User: The target is a helix-turn-helix DNA binding protein from unclassified Caudoviricetes.

Target sequence: MSRIPEEHMAEVHIIRQDYARALNGAEAFPLNHLAQVALEEVRARRERAIRMIHEEDGMSVRHLAAMFRCNKQVIRAALEGGES

Starting antibody Fv, numbered sequentially along each chain: VH: EVKLVESGGDLVKPGGSLKLSCAASGFTDGGGQKSWVRQTPDKRLEWVATINKKGTNIYYPDSVKGRFTISRDNAKNTLYLQIDSLKSEDTAIYFCARRESGRPGAYWGQGTSVTVSS VL: DIVMTQSPATLSVTPGDRVSLSCRASQTGKGEVHWYQQKSHESPRLLIKFASTLASGIPSRFSGSGSGSDFTLSINSVEPEDVGVYYCQNKDDHLTTFGGGTKLEIK

Here is the predicted structure of the unmutated complex.
Amino acid sequence: MSRIPEEHMAEVHIIRQDYARALNGAEAFPLNHLAQVALEEVRARRERAIRMIHEEDGMSVRHLAAMFRCNKQVIRAALEGGES
Amino acid sequence: EVKLVESGGDLVKPGGSLKLSCAASGFTDGGGQKSWVRQTPDKRLEWVATINKKGTNIYYPDSVKGRFTISRDNAKNTLYLQIDSLKSEDTAIYFCARRESGRPGAYWGQGTSVTVSS
Amino acid sequence: DIVMTQSPATLSVTPGDRVSLSCRASQTGKGEVHWYQQKSHESPRLLIKFASTLASGIPSRFSGSGSGSDFTLSINSVEPEDVGVYYCQNKDDHLTTFGGGTKLEIK
Repeated sequence: MSRIPEEHMAEVHIIRQDYARALNGAEAFPLNHLAQVALEEVRARRERAIRMIHEEDGMSVRHLAAMFRCNKQVIRAALEGGES
Repeated sequence: EVKLVESGGDLVKPGGSLKLSCAASGFTDGGGQKSWVRQTPDKRLEWVATINKKGTNIYYPDSVKGRFTISRDNAKNTLYLQIDSLKSEDTAIYFCARRESGRPGAYWGQGTSVTVSS
Repeated sequence: DIVMTQSPATLSVTPGDRVSLSCRASQTGKGEVHWYQQKSHESPRLLIKFASTLASGIPSRFSGSGSGSDFTLSINSVEPEDVGVYYCQNKDDHLTTFGGGTKLEIK
């Protein structure tokens, strides 16, 4: 099976777009505190979404990395960080 | 803390049917992917069914497909396994298991015993 | 699809020994590898997740290593309470396979 859960894709697309925008803002204005806060908030939203999809649908690290377009280490860090 | 408690195991004849249940006790289990895993008398573990939180994705190995039906009732916080056309090789202890997560509580229940014998 | 082969089938040790349990996957890079302990008359308990991460509440004498197709569970100083059967698991989305288990016993 190669299907990505459709019920999550709207949220995932929004997170990917917000991440790209927040990253661009933080890189363009590296001393801007609000830009850095915005990037950290999107990172936190992404981590929570990763944990939710893994728990609810059993999506593997490999497929979560493809889904969010990030490396597997980002996914593993999110899943390990949620246990505390 | 959530604990998982299986029930419904019995001694049955080949060709019969049985419905197993897995209920959370204590706090309500908010769900997530859940599975049935059986342990045969030789101590081997075999996955036999998986269902996601919403019940929209259901999976079985080929060895049980067509005879086993997993379902869940999230309002009752209960997981089910219907086993039809029972065979001697279905003799096992059946565990329900939830996906590992940050939630406290047991990942596996204590198991319920199914024996298929003529 | 993925076969998980565990060795040895039985390991007899003296308390304090350092031991290693082997698990080999038939394919490289598929899924997540986890380790479980099952003591007599108990259900399996998660020990190691994602090949190397110690599960909550598990003593630090346990460790996991490996990548690709070869995975190892190590106990650096075996205690009498560690008697039981140890299983590796490969999980790739819904697909789950277990190794045949390694029984750890005290001489």

All structures and effects here come from computer predictions, with no experiment to confirm them.

What do heavy-chain R103G and light-chain K91R do?

Model: The variant scores below the starting design. Arg103, in CDR-H3, only grazes the target's Glu55 beforehand, and Lys91, in CDR-L3, has no stable contact. The variant cannot be placed reliably, and those sparse contacts don't explain why.

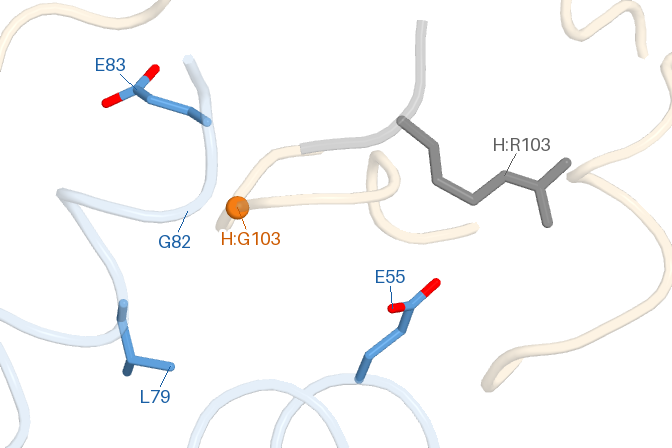
Heavy-chain R103G is overlaid on the earlier pose near target Glu55, Leu79, Gly82 and Glu83, with the old side chain gray, the new orange and the target blue. Only one of the repeated predictions is pictured each time, with dashes for its possible hydrogen bonds; some don't hold up in repeat predictions, and the text doesn't count them.

User: What about heavy-chain N52F with G102R?

Model: The calculation disfavors them, and the pose becomes uncertain. Asn52, in CDR-H2, hydrogen-bonds to the target's Asp57, which a phenylalanine side chain cannot do. Gly102 brushes target Gly82 and Glu83, where arginine might be crowded. Either mutation could be responsible.

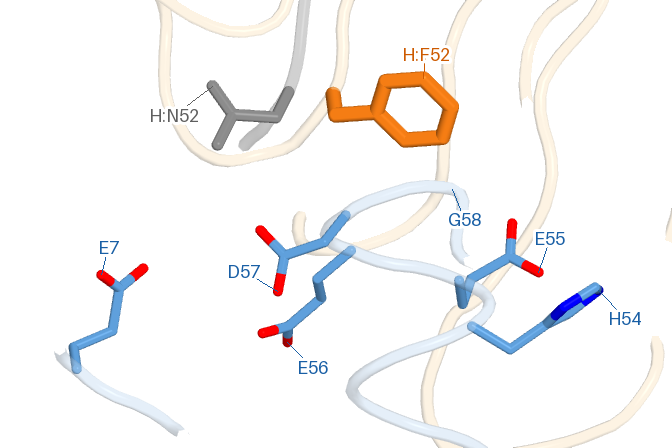
Heavy-chain N52F is shown with target Glu7 and His54 through Gly58.

User: And heavy-chain R103H with light-chain E32H?

Model: This is expected to be a much weaker binder, with no dependable pose. Arg103 has little contact to lose, but Glu32, in CDR-L1, hydrogen-bonds to the target's His54 and Val61 backbone. A largely neutral ring may replace that carboxylate poorly.

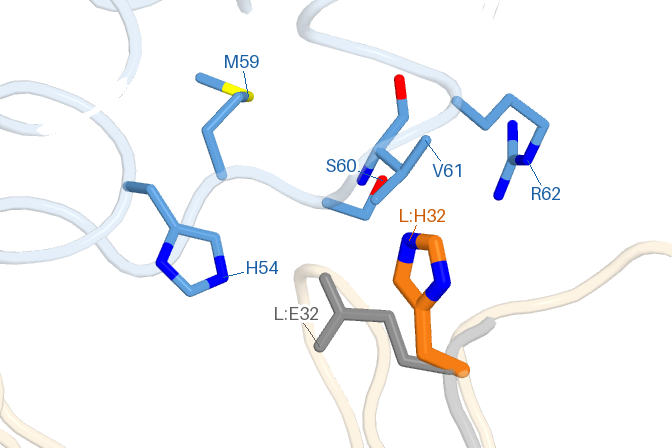
Light-chain E32H is overlaid on the earlier pose near target His54 and Met59 through Arg62.

User: How do heavy-chain G32Y and R99E fare?

Model: They are computed to be unfavorable, leaving the placement unresolved. Arg99, in CDR-H3, hydrogen-bonds to the target's His54 and rests against Gly58, while Gly32, in CDR-H1, skims target Glu55 and Glu56. A new acid near this acidic stretch, or the bulky tyrosine, could be the problem.

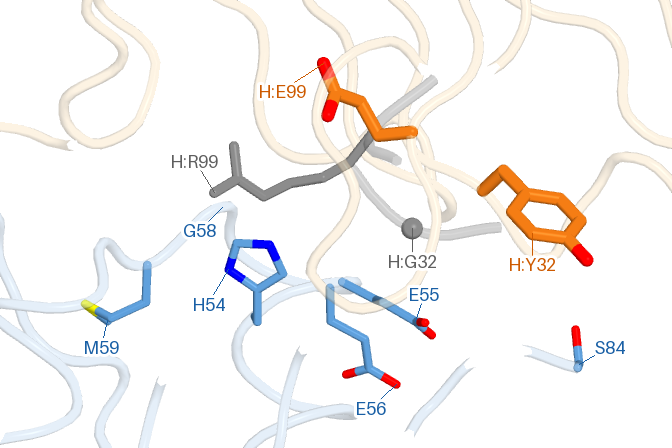
Heavy-chain R99E and G32Y appear with target His54, Glu55, Glu56, Gly58 and Met59.

User: What happens with light-chain S56K and D93Q?

Model: The modelled interaction gets weaker, and no clear pose emerges. Ser56, in CDR-L2, has no regular partner, whereas Asp93, in CDR-L3, hydrogen-bonds to the target's Ser60 and His63. Longer, uncharged glutamine may disturb those bonds.

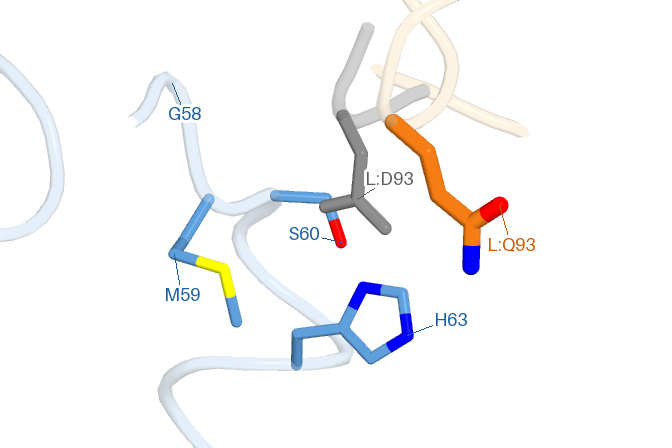
Light-chain D93Q is drawn beside target Gly58, Met59, Ser60 and His63.

User: And heavy-chain P104G with light-chain K30E?

Model: The calculation favors this variant, which becomes the current lead. Lys30, in CDR-L1, puts a positive charge close to the target's Arg62. Glu30 instead lies against Arg62 and forms a salt bridge with target Lys72. Trading repulsion for attraction is a plausible cause, although position 104, without steady contact either way, may affect the loop's shape.

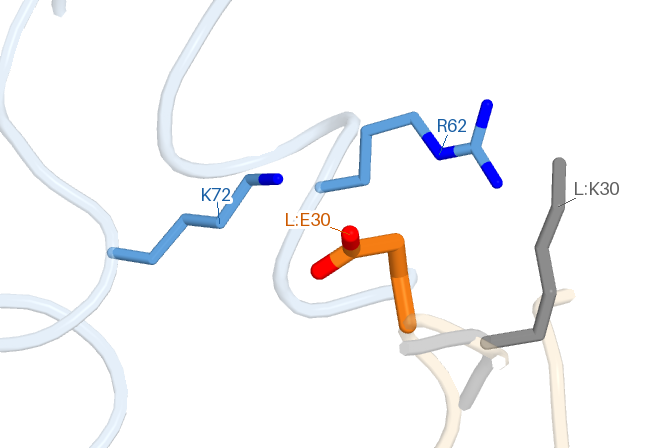
Light-chain K30E is shown near target Arg62 and Lys72, with the old binder overlaid on the new pose.

User: What do heavy-chain Q33D and G102R do to that lead?

Model: The variant scores far below it and has no reliable pose. Gln33, in CDR-H1, shares a backbone hydrogen bond with the target's Glu55. Aspartate keeps the backbone but brings negative charge toward target Glu55, Glu56 and Asp57. Gly102 only grazes the target, yet arginine there has now accompanied two setbacks, so it is also suspect.

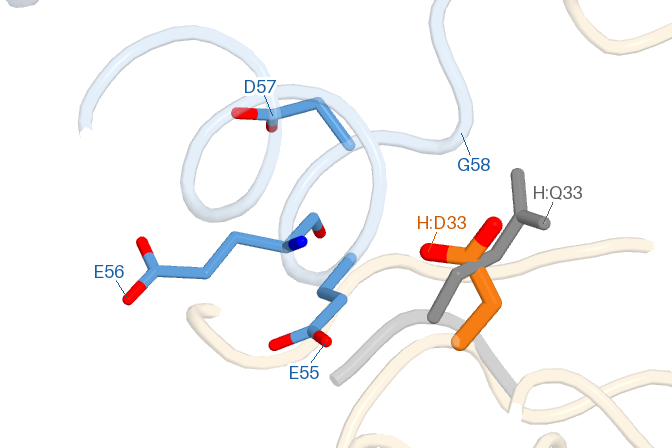
Heavy-chain Q33D appears with target Glu55 through Gly58.

User: How about heavy-chain E100R with R103G?

Model: The score is essentially unchanged, so the current lead stays. Neither original residue has a steady contact, nor does Arg100, and Gly103 merely brushes the target's His54 and Leu79. A few contacts appear elsewhere, including a salt bridge from light-chain Lys49 to target Glu83, without a net benefit.

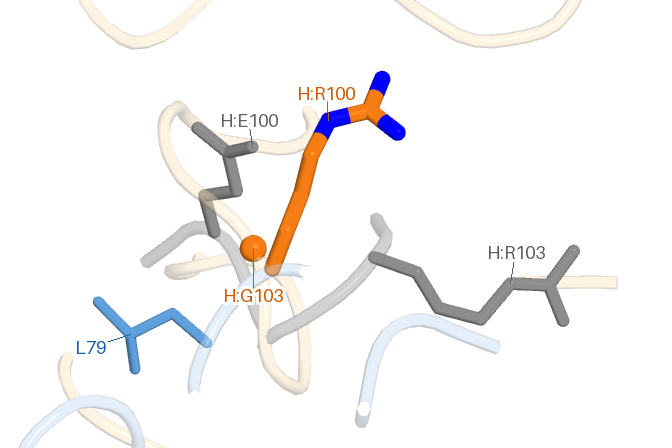
Heavy-chain R103G and E100R are shown with target Leu79, the old binder overlaid on the new pose.

User: And light-chain E32D with K91R?

Model: The modelled interaction gets stronger, and both mutations are carried forward. Glu32 hydrogen-bonds to the target's His54, while the shorter Asp32 bonds to the target's Val61 backbone and sits against that residue. Light-chain Phe50 and Thr53 also gain packing on target Val61 and Glu80, suggesting a snugger fit. Position 91 has no stable contact before or after, so its share is unclear.

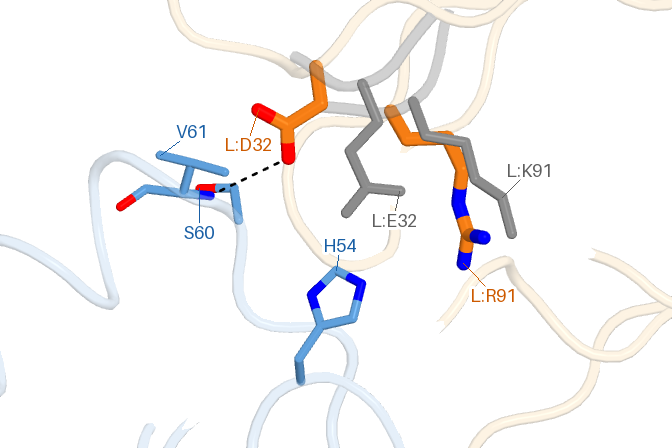
Light-chain E32D and K91R are drawn with target His54, Ser60 and Val61.

User: What about heavy-chain N52R and K53R?

Model: They are strongly disfavored by the calculation, with no trustworthy pose. In the current lead, Asn52 hydrogen-bonds to the target's Asp57, and Lys53 holds target Glu56 through a salt bridge and a backbone bond. Arginines suit those acids in charge, so their size or geometry may be the obstacle.

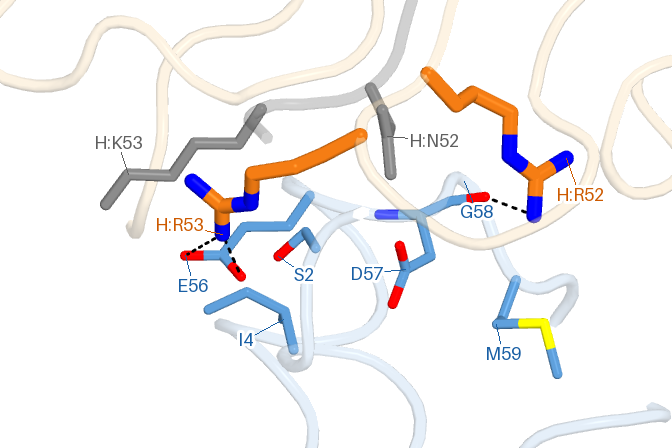
Heavy-chain N52R and K53R appear with target Ser2, Ile4 and Glu56 through Met59.

User: What do heavy-chain E100R and R103G do on the current lead?

Model: Here they are computed to be favorable, and the variant takes over as lead. Glu100's backbone bond to the target's His54 and Arg103's packing on target Gly82 give way to glancing contacts. Meanwhile, heavy-chain Gln33 settles against target Asp57 and Gly58, and heavy-chain Arg98 against Glu55. The benefit looks indirect, perhaps a reseating of CDR-H3. Since the same pair was neutral earlier, it seems to depend on the light-chain changes made since.

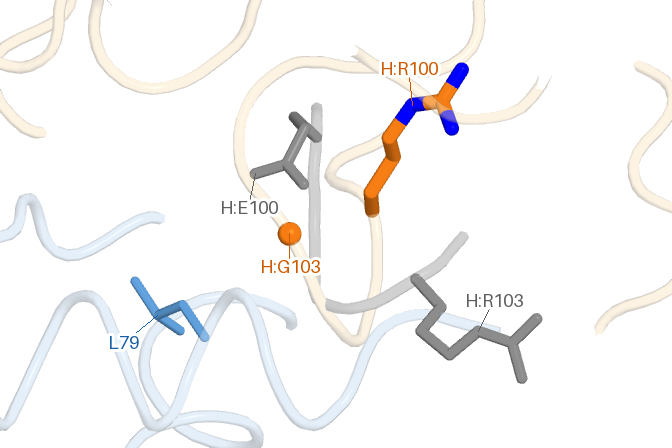
Heavy-chain R103G and E100R are drawn with target Leu79, the old binder superimposed on the new pose.

User: And heavy-chain Q33A with R100K?

Model: A much weaker binder is expected. Gln33 hydrogen-bonds to the backbone of the target's Glu55, Glu56 and Asp57 and lies against Asp57 and Gly58. Alanine keeps only the Glu55 bond, and heavy-chain contacts with target Arg3 and Pro5 also disappear. Position 100 makes only slight contact either way, so losing glutamine is the likelier cause.

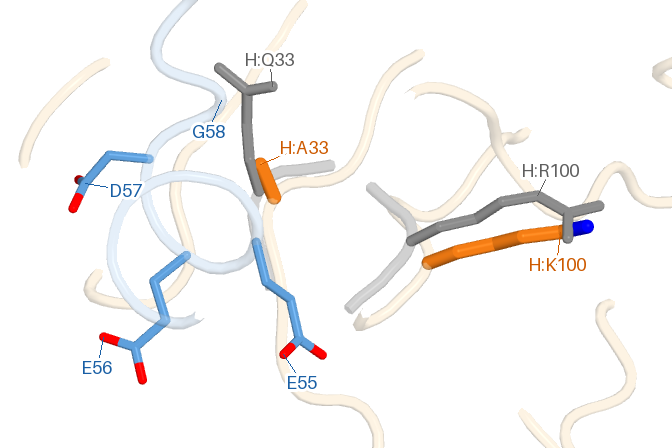
Heavy-chain Q33A and R100K are shown with target Glu55 through Gly58.

User: How do heavy-chain K54P and light-chain D32T fare?

Model: They score far below the current lead, and the pose is uncertain. Lys54, in CDR-H2, rests on the target's Pro5 and forms a salt bridge with Glu7. Proline removes that charge and constrains the loop, while threonine removes the carboxylate at the target's Val61 backbone. Either loss could matter.

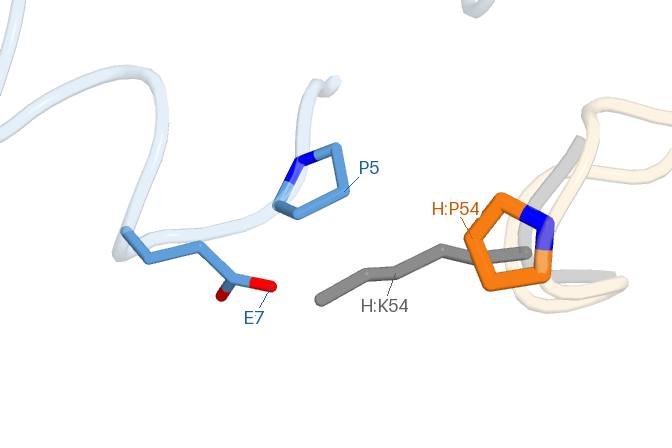
Heavy-chain K54P is overlaid on the earlier pose beside target Pro5 and Glu7.

User: What about light-chain E30Q and D93S?

Model: The modelled interaction gets much weaker, with no settled placement. Glu30 forms a salt bridge with the target's Arg62, and Asp93 hydrogen-bonds to target Ser2, Ser60 and His63. Both replacements are polar but neutral, suggesting that this patch needs negative charge at one or both positions.

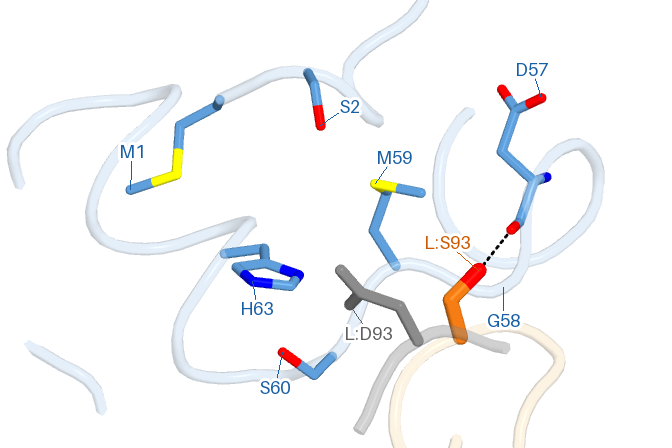
Light-chain D93S appears with target Met1, Ser2, Asp57 through Ser60, and His63.

User: And heavy-chain N57W with light-chain S56K?

Model: The pair is computed to be unfavorable. Asn57, in CDR-H2, hydrogen-bonds to the target's Arg3, whereas tryptophan spreads across Ser2 to Pro5 without those bonds. Ser56 only skims target Glu83, and Lys56 gains a bond to the target's Ser84 backbone. However, heavy-chain Asn52 and Lys54 lose packing, so the added bulk may unsettle the loop.

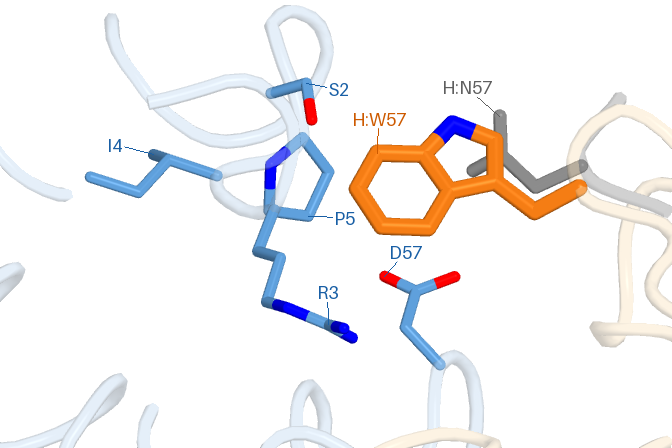
Heavy-chain N57W is drawn with target Ser2 through Pro5 and Asp57.

User: What do heavy-chain R99E and light-chain T53S do?

Model: This variant scores below the current lead. Like Arg99, Glu99 lies against the target's His54 and Glu55, and it adds a hydrogen bond to His54, but it puts two acids together. Ser53, in CDR-L2, keeps threonine's bond to target Glu80 but loses its packing. Heavy-chain Gln33 also sheds contacts. Both variants containing R99E do worse, though neither isolates it.

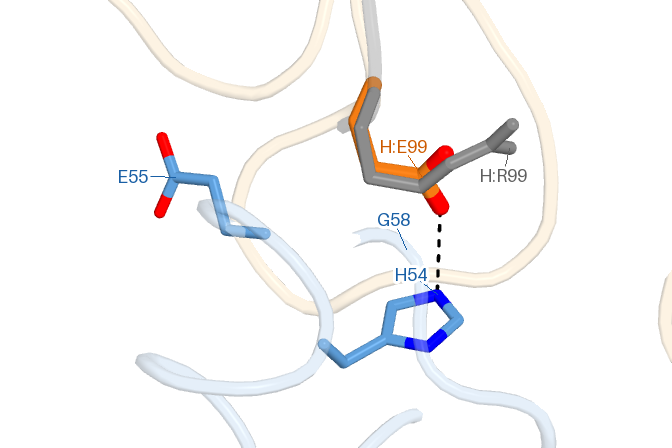
Heavy-chain R99E is shown with target His54, Glu55 and Gly58.

User: And heavy-chain R100N with S101Q?

Model: The calculation strongly disfavors them. Arg100 and Ser101 only graze the target around Glu55; Gln101 still does, while Asn100 has no steady contact. Such small changes don't explain the drop, though heavy-chain Gln33 and Lys54 lose packing, hinting that this loop helps position the others.

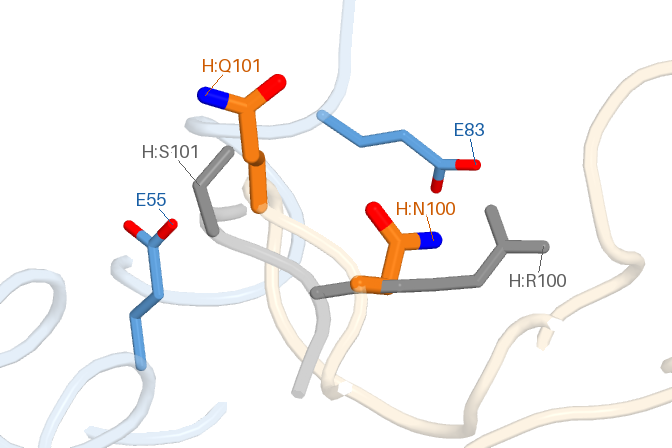
Heavy-chain S101Q and R100N appear with target Glu55 and Glu83.

User: Which design comes out best, and what does this target want?

Model: The best carries heavy-chain E100R, R103G and P104G with light-chain K30E, E32D and K91R. It scores far above the start, with a moderately confident predicted interface.

Its sequence is: VH: EVKLVESGGDLVKPGGSLKLSCAASGFTDGGGQKSWVRQTPDKRLEWVATINKKGTNIYYPDSVKGRFTISRDNAKNTLYLQIDSLKSEDTAIYFCARRRSGGGGAYWGQGTSVTVSS VL: DIVMTQSPATLSVTPGDRVSLSCRASQTGEGDVHWYQQKSHESPRLLIKFASTLASGIPSRFSGSGSGSDFTLSINSVEPEDVGVYYCQNRDDHLTTFGGGTKLEIK

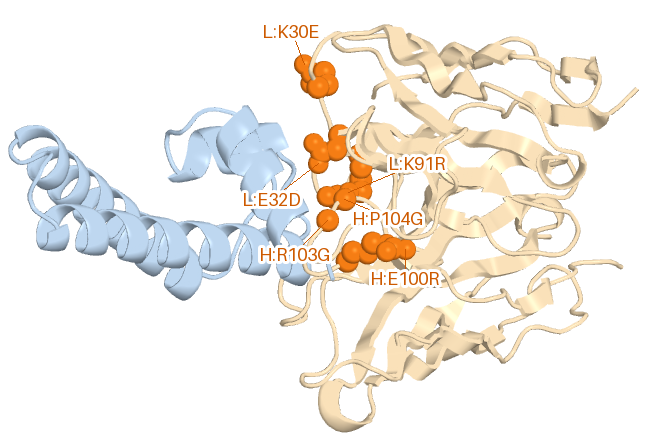
The final complex shows the target in pale blue and the binder in pale orange, with side chains that differ from the start as orange spheres.

The predictions favor a binder matched to two oppositely charged patches. At the target's acidic Glu55 to Asp57, they favor polar or basic heavy-chain residues: Gln33 along the backbone, a compact Asn52 at Asp57, Lys53 at Glu56, and Arg98 and Arg99 at Glu55. Nearby, heavy-chain Lys54 pairs with target Glu7, and heavy-chain Asn57 bonds to target Arg3.

At the target's Ser60 to His63, they favor light-chain acids: Glu30 and Asp92 for Arg62, a short Asp32 at the Val61 backbone, and Asp93 for Ser60 and His63. Light-chain Phe50 supplies an aromatic surface against target Val61 and Leu79, with Thr53 and Lys49 meeting target Glu80 and Glu83.

The calculations argue against like charges facing either patch, neutralizing the light-chain acids, trimming heavy-chain Gln33, and adding bulk at heavy-chain 52, 57 or 102. Heavy-chain Arg100 and Gly103 seem worth keeping despite their slight contact. Because every variant pairs two mutations, these single-position preferences remain inferences.